# Side-chain requirements for a minibinder against a VOC domain-containing protein

The target is a VOC domain-containing protein, or possibly one domain of it: MKPHLHYEFHHAGIPTDQVRDDEQFSANAGMYTSDNAGRFRIQWHRFTPDSPLHLLIRTVPHVAFKVADLAAAIEGETVILGPYEPIDGYRVAMIDDGGVPIELIQTDLSDEEIWGRARRGQGALYRAGEAFADSGLR

The starting design is an 85-residue minibinder: SLYLDVENDEFRLVLFNFFEGAEGALERLRAYVRREMRRAGVLDEDDVEEVVAAIRYYRRRAYRLGLGFPEFKEAVREWLEEFQQ

Here is the predicted structure of the unmutated complex.
């Protein structure tokens, strides 16, 4: 951690083998995510056997922080994913901090806009067909 | 024998970061391909660039056709299997 940078807690992500009712699937990441609606900001992730994500991401709980400047935050770090935009305007990198995966997030988007873009498939993590099916066009 | 195996954990991650458009991913892809060709005793810079060009083509094709990483990886796997024979 860089002592002159600010890290705002965002969520923790817990790997699980349990199927959860509210999962969203990313075929690109080989990953199901249950979003955290509770006050402690816990996400759950279940991985397919062929997920391309780094072993640490698939096996060790991660902590995510918002940062004002992602490029500065990852300078000199061991980056294991990204930087990329899993959702357009929601820029993410994951680093290996001594065997712990740390997610670093740079975004000016509200949660509402992030969810809207995810449902529309606007980003790298979800394809438009998957998000479109969840949009309520029934 | 396959010295470029898309199911190898390191290569799969390199391909995934490249497919996702991660910064510096093209350079890491080229470095990975060069390293594996060197380890296998078949290093040729023209071949390195041919492999990289094919992988770039399949990413562009996947984006154009709305295909995801699984389809991209399978296309690269098929091309590499032929290339490495």
């Amino acid at each position: 951690m860089k002592p002159h940078l600010h890290y705002e807690f965002h969520h923790a992500g817990i790997p699980t083998d349990q199927v959860r009712d509210d999962e969203q699937f990313s075929a690109n990441a080989g990953m199901y995510t249950s979003d955290n609606a509770g006050r402690f900001r816990i996400q759950w992730h279940r991985f397919t056997p062929d997920s391309p994500l780094h072993l640490l991401i698939r096996t060790v709980p991660h902590v995510a922080f918002k940062v004002a400047d992602l490029a500065a935050a990852i300078e000199g770090e061991t980056v294991i994913l990204g930087p990329y935009e899993p959702i357009d305007g929601y820029r993410v990198a994951m680093i290996d901090d001594g065997g712990v995966p740390i997610e670093l997030i740079q975004t000016d988007l509200s949660d509402e806009e992030i969810w809207g873009r995810a449902r529309r498939g606007q980003g790298a993590l979800y394809r438009a067909g998957e998000a479109f099916a969840d949009s309520g066009l029934r | 024998s396959l010295y470029l195996d898309v199911e190898n954990d390191e290569f799969r991650l390199v391909l995934f970061n490249f497919f996702e458009g991660a910064e510096g991913a093209l350079e890491r892809l080229r470095a990975y391909v060069r390293r594996e060709m060197r380890r296998a005793g078949v290093l040729d810079e023209d071949d390195v660039e041919e492999v990289v060009a094919a992988i770039r083509y399949y990413r562009r094709r996947a984006y154009r056709l709305g295909l995801g990483f699984p389809e991209f990886k399978e296309a690269v796997r098929e091309w590499l299997e032929e290339f490495q024979q």

The site consists mostly of target loops. Helix 1 of the binder lies against Asn28 and Ala29, the stretch from Ser51 to His54, Leu81 to Tyr84, and Ala124. The binder's next loop reaches Gly82, Pro83 and the strand residue Arg91, while its helix 4 meets Ala27, Asn28 and Pro52.

All structures and binding outcomes here are computed predictions, not measurements. Each variant is compared with its parent, the best design up to that point.

## 1. F16I

Should the binder carry F16I, its predicted affinity falls. In the parent, Phe16 of helix 1 sits among the target's Asn28, Ala29, Pro52, Leu53 and Leu81, where separate loops converge. The variant cannot be placed on the target with confidence. The smaller, β-branched isoleucine probably fails to span the space that the ring fills, and Phe16 is retained.

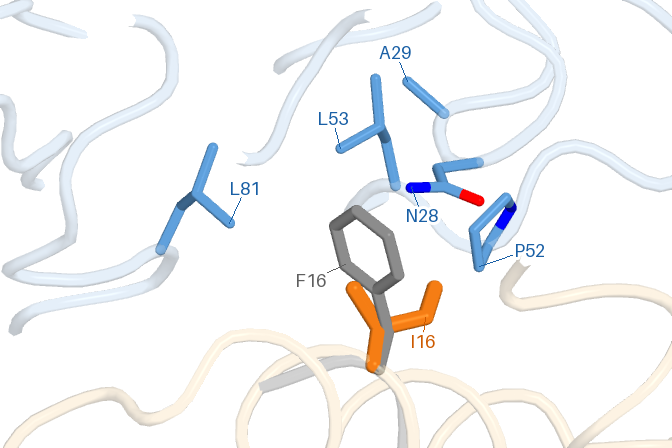
F16I laid onto the parent's pose, with the old side chain gray, the new one orange, and target residues Asn28, Ala29, Pro52, Leu53 and Leu81 blue. Each close-up shows one of several predicted models, with close polar atoms joined by dashes; the description keeps to bonds found in a majority of the models.

## 2. P70D

P70D is predicted to weaken binding. Pro70, in the binder's helix 4, rests against the target's Ala27, whereas the aspartate variant has no reliable bound arrangement. A charged group may be poorly suited to this small nonpolar contact, or proline may help shape the helix. Proline stays.

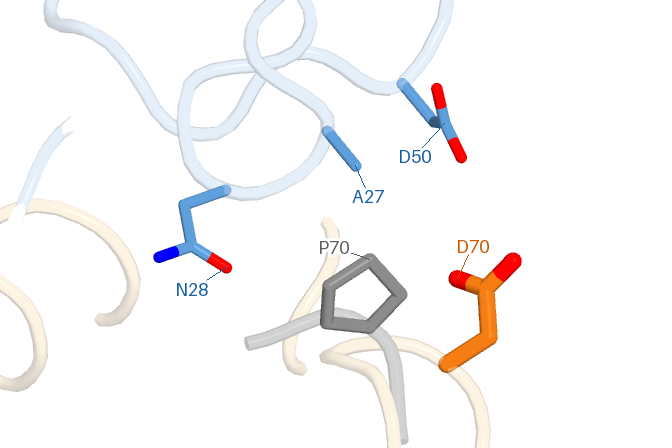
P70D laid onto the parent's pose, with target residues Ala27, Asn28 and Asp50.

## 3. E23D

As long as E23D is included, the binder is expected to track the parent closely. Glu23, in the loop after helix 1, lies against the target's Pro83 and forms a salt bridge with Arg91. Aspartate keeps both interactions and adds a main-chain hydrogen bond with Pro83. Either acid appears long enough for the task, and the parent keeps glutamate.

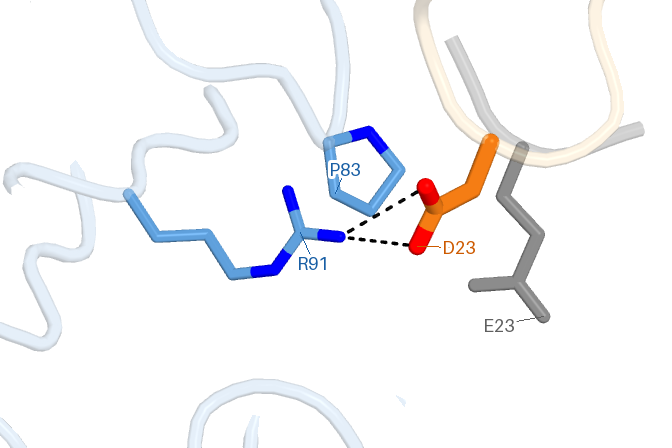
E23D with target residues Pro83 and Arg91.

## 4. E20M

For E20M, the computed verdict is strongly stabilizing for binding. Glu20 of helix 1 contacts the target's Tyr84 and Ala124. Methionine retains these and also reaches Asn28 and Leu125, while the binder's Asn17 gains contact with target Leu81. A flexible, nonpolar side chain plausibly suits this largely hydrophobic patch better than a carboxylate, which is costly to strip of water. This variant becomes the parent.

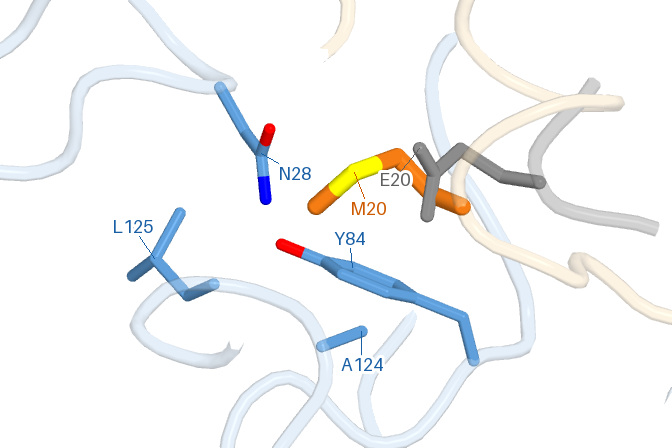
E20M with target residues Asn28, Tyr84, Ala124 and Leu125.

## 5. F69L

With F69L in place, predicted binding falls sharply. Phe69 of helix 4 lies against the target's Asn28 and Pro52, and its backbone hydrogen-bonds to Asn28. Leucine preserves all of this, and the binder's Arg12 even gains hydrogen bonds to the backbone of target Asp50 and Ser51. The contacts therefore do not explain the loss, although the broad aromatic face may fit more closely. Phe69 is kept.

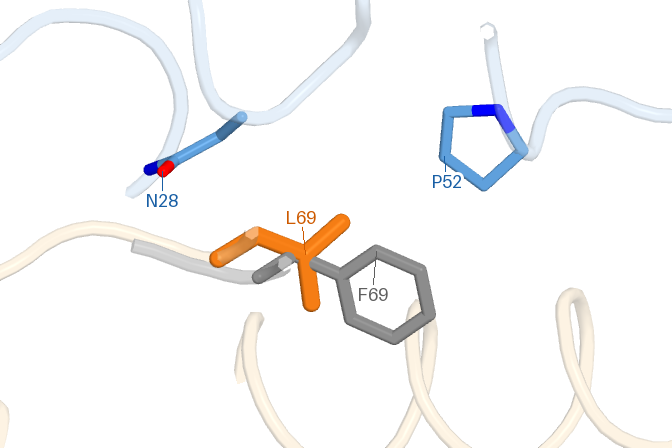
F69L with target residues Asn28 and Pro52.

## 6. F19Q

Should the binder carry F19Q, its modelled affinity drops. Phe19 of helix 1 only grazes the target's Asn28, and glutamine makes similarly faint contact with Asn28 and Phe132. Such marginal contacts offer little explanation. The ring may instead support the binder's own packing, and it remains in the parent.

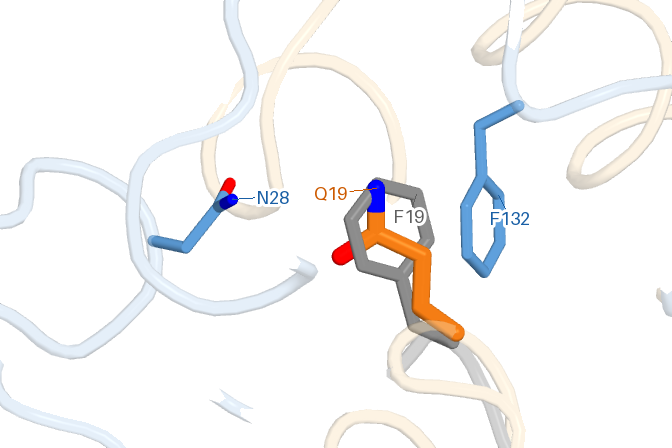
F19Q with target residues Asn28 and Phe132.

## 7. A22K

A22K is predicted to weaken binding greatly. The binder's loop residue Ala22 fits against the target's Gly82, and with lysine there, no dependable complex emerges. Since glycine has no side chain, the alanine methyl presumably lies close to the target backbone, leaving little room for a long, charged replacement. The mutation is discarded.

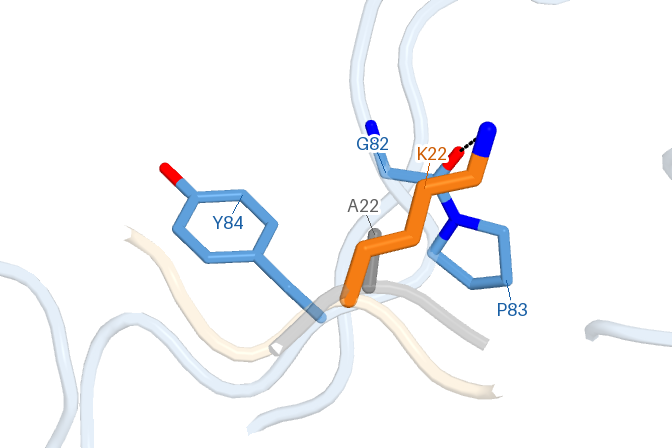
A22K with target residues Gly82, Pro83 and Tyr84.

## 8. M20Q

As long as M20Q is included, the binder is expected to underperform the parent by a wide margin. Glutamine still contacts the target's Tyr84 and Ala124 but loses methionine's reach to Asn28 and Leu125. Neither its new hydrogen bond to the Ala124 backbone nor a regained contact between binder Pro70 and target Ala27 compensates. Glutamine is neutral and close to methionine in length, which suggests that nonpolar character matters here beyond the mere absence of charge. Met20 stays.

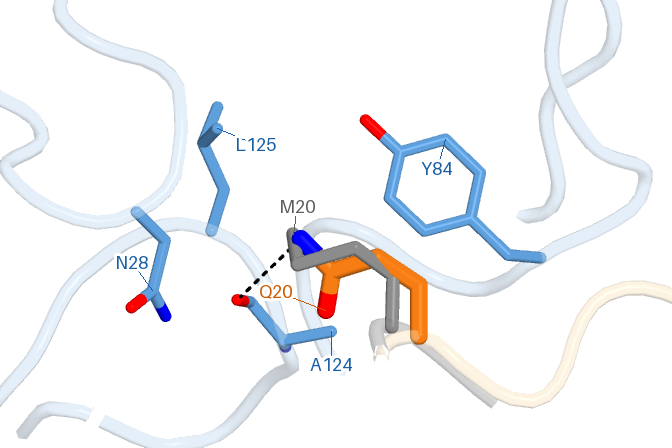
M20Q with target residues Asn28, Tyr84, Ala124 and Leu125.

## 9. R12K

For R12K, the predicted effect on binding is stabilizing. Arg12 of helix 1 rests on the target's Pro52 but brings its positive charge close to target Arg58. Lysine keeps the Pro52 contact without that close approach. Because lysine is also positive, the benefit probably comes from where the charge sits. R12K joins E20M in the parent.

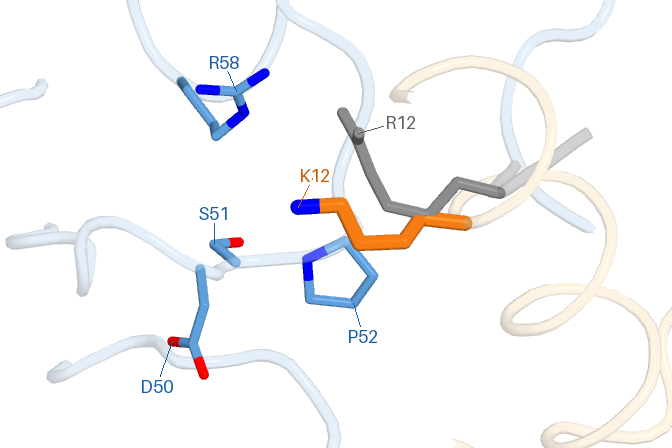
R12K with target residues Asp50, Ser51, Pro52 and Arg58.

## 10. N17V

With N17V in place, computed binding falls steeply. Asn17 of helix 1 contacts the target's Leu81 and hydrogen-bonds to the backbone of Gly82, whereas valine only brushes both. Its short, branched side chain has no polar group, so the loss likely reflects both the missing bond and the looser packing. Valine is not adopted.

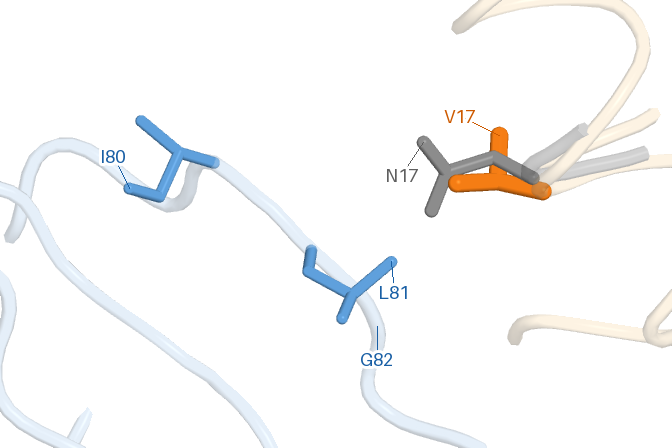
N17V with target residues Ile80, Leu81 and Gly82.

## 11. G68Y

Should the binder carry G68Y, its predicted affinity holds steady. Gly68, in a binder loop, is only marginally in contact with the target's Asn28 and Arg127. Tyrosine lies against Ala27, Arg127 and Glu130. In addition, the backbones of binder Gly66 and Leu67 hydrogen-bond to target Arg127, and binder Phe19 settles against target Asn28. The wider interface brings no clear benefit, perhaps because ordering this edge costs as much as it returns. The parent is unchanged.

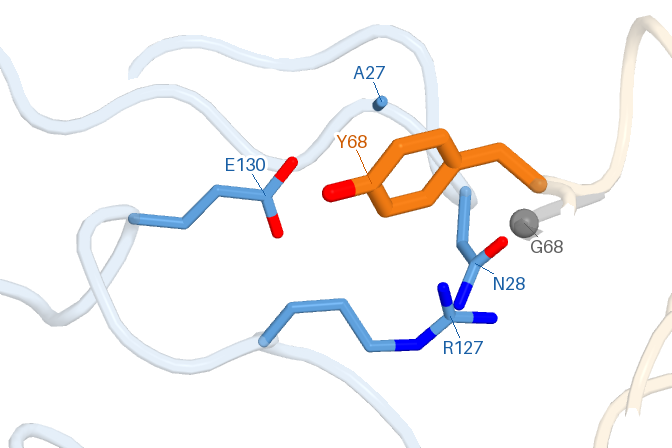
G68Y with target residues Ala27, Asn28, Arg127 and Glu130.

## 12. N17Q

N17Q is predicted to strengthen binding. Like asparagine, glutamine contacts the target's Leu81 and hydrogen-bonds to the Gly82 backbone, while binder Met20 loses its contact with target Asn28. These contacts alone do not account for the gain. The extra methylene may let the amide reach the backbone with better geometry, consistent with the poor showing of valine, which has no amide. N17Q is carried forward with R12K and E20M.

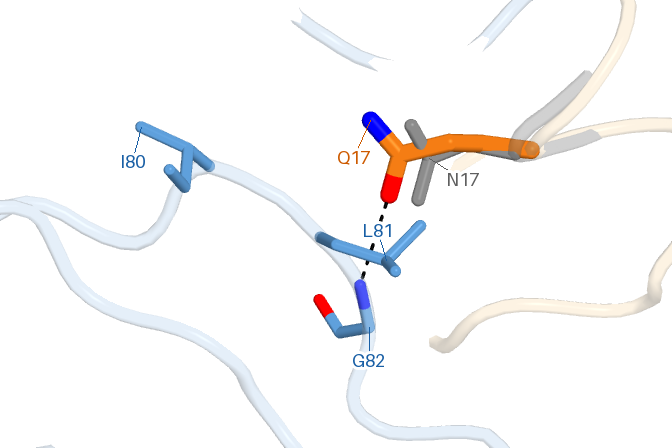
N17Q with target residues Ile80, Leu81 and Gly82.

## 13. E23R

As long as E23R is included, the binder is expected to bind less well than the parent. Arginine preserves the packing and main-chain hydrogen bond that Glu23 now makes with the target's Pro83, but the salt bridge to Arg91 gives way to neighbouring positive charges. Binder Met20 also regains target Asn28. Taken with the tolerance of aspartate, this points to a preference for negative charge, and Glu23 is retained.

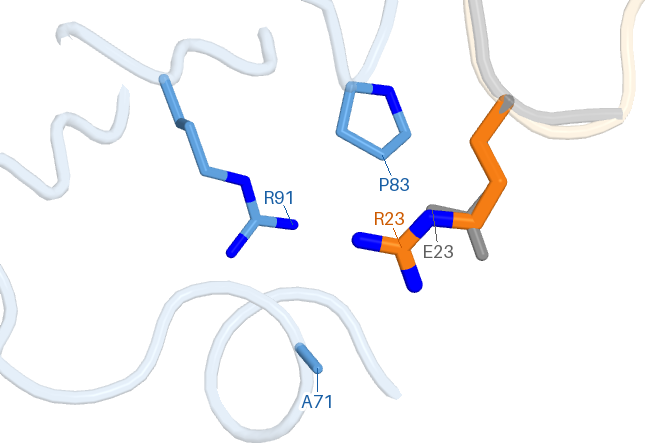
E23R with target residues Ala71, Pro83 and Arg91.

## 14. F69D

For F69D, the computed verdict is strongly destabilizing for binding. Where Phe69 engages the target's Asn28 and Pro52, aspartate makes no persistent contact, and the binder shifts on the site. Its Met20 exchanges target Leu125 for Asn28, its Pro70 leaves Ala27, and its Lys73 forms a salt bridge with Asp50. Since leucine also fares badly, the position seems to need the size or flatness of the ring as well as hydrophobicity. Phe69 stays.

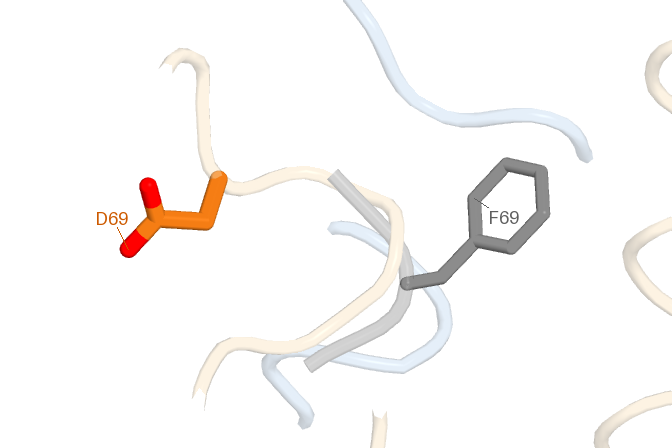
F69D, with the parent binder laid onto the new pose and no target residue near enough to be drawn.

## 15. L2N

With L2N in place, predicted binding stays level. Neither leucine nor asparagine makes lasting contact with the target from this loop at the binder's amino terminus, which probably explains the indifference. Binder Met20 again picks up target Asn28, a contact that comes and goes without following the outcomes. The parent keeps Leu2.

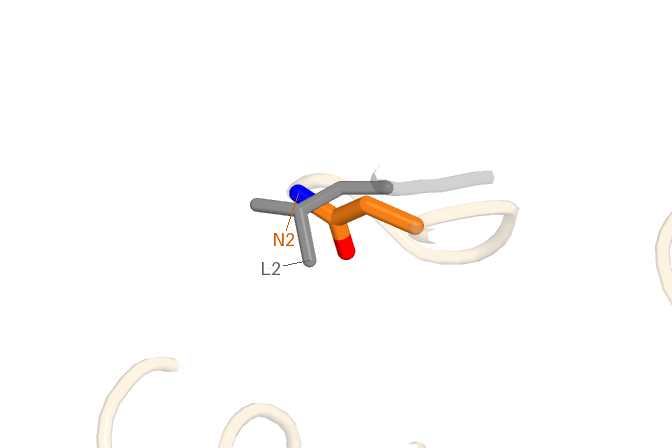
L2N, with no target residue near enough to be drawn.

## 16. F16D

Should the binder carry F16D, its modelled affinity falls a long way. The parent's ring lies among the target's Asn28, Ala29, Pro52, Leu53 and Leu81, but the variant has no trustworthy placement. Aspartate would both underfill this mostly nonpolar space and bury a charge in it. Together with isoleucine, it suggests a need for a large hydrophobic ring, and Phe16 is kept.

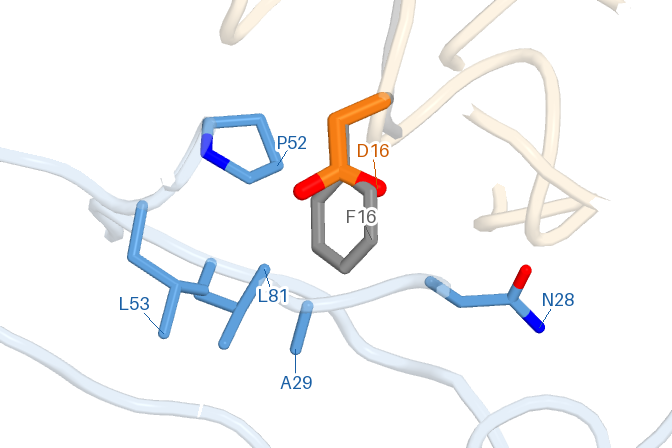
F16D laid onto the parent's pose, with target residues Asn28, Ala29, Pro52, Leu53 and Leu81.

## 17. L13F

L13F is predicted to leave binding essentially unchanged. Leu13 of helix 1 contacts the target's Leu53 and His54, and phenylalanine extends this to Ile80 and Leu81. Meanwhile binder Phe16 loses target Leu81, and binder Met20 regains target Asn28. The two rings, one helical turn apart, may compete for the same surface, so that packing is merely redistributed. Leu13 remains.

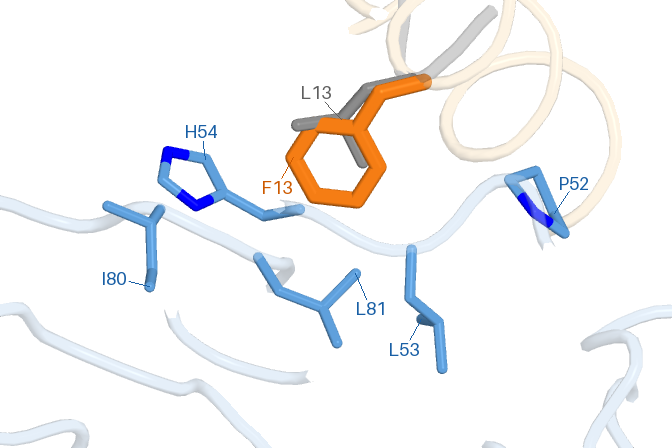
L13F with target residues Pro52, Leu53, His54, Ile80 and Leu81.

## The final design and the preferences of the site

The best design combines R12K, N17Q and E20M: SLYLDVENDEFKLVLFQFFMGAEGALERLRAYVRREMRRAGVLDEDDVEEVVAAIRYYRRRAYRLGLGFPEFKEAVREWLEEFQQ

It is predicted to bind far better than the starting design, and its interface is modelled with confidence. That interface includes a salt bridge from binder Asp9 to target Arg58, which the starting design lacks.

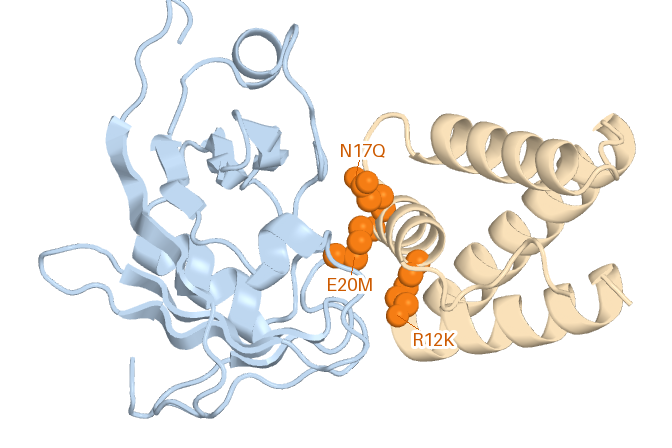
The whole final complex, with the target pale blue, the binder pale orange, and side chains that differ from the start shown as orange spheres.

The predictions favor a hydrophobic core built from binder positions 16, 20 and 69. Phenylalanine is preferred at 16, among the target's Ala29, Pro52, Leu53 and Leu81, and at 69, against its Asn28 and Pro52. Position 20 favors the long, nonpolar methionine against target Tyr84, Ala124 and Leu125.

Around this core, they favor an amide at binder position 17, preferably glutamine, to hydrogen-bond with the target's Gly82 backbone, and a small residue at 22 beside the same glycine. Either acid serves at 23, opposite target Arg91, and lysine is preferred to arginine at 12, near target Arg58. The binder's Phe19 and Pro70 are worth keeping, although each is compared with only one alternative.

Extra bulk at binder positions 13 and 68 adds contacts without a clear predicted gain. The predictions argue against smaller aliphatic or acidic residues at 16 and 69, polar residues at 20, valine at 17, a long charged side chain at 22, and positive charge at 23.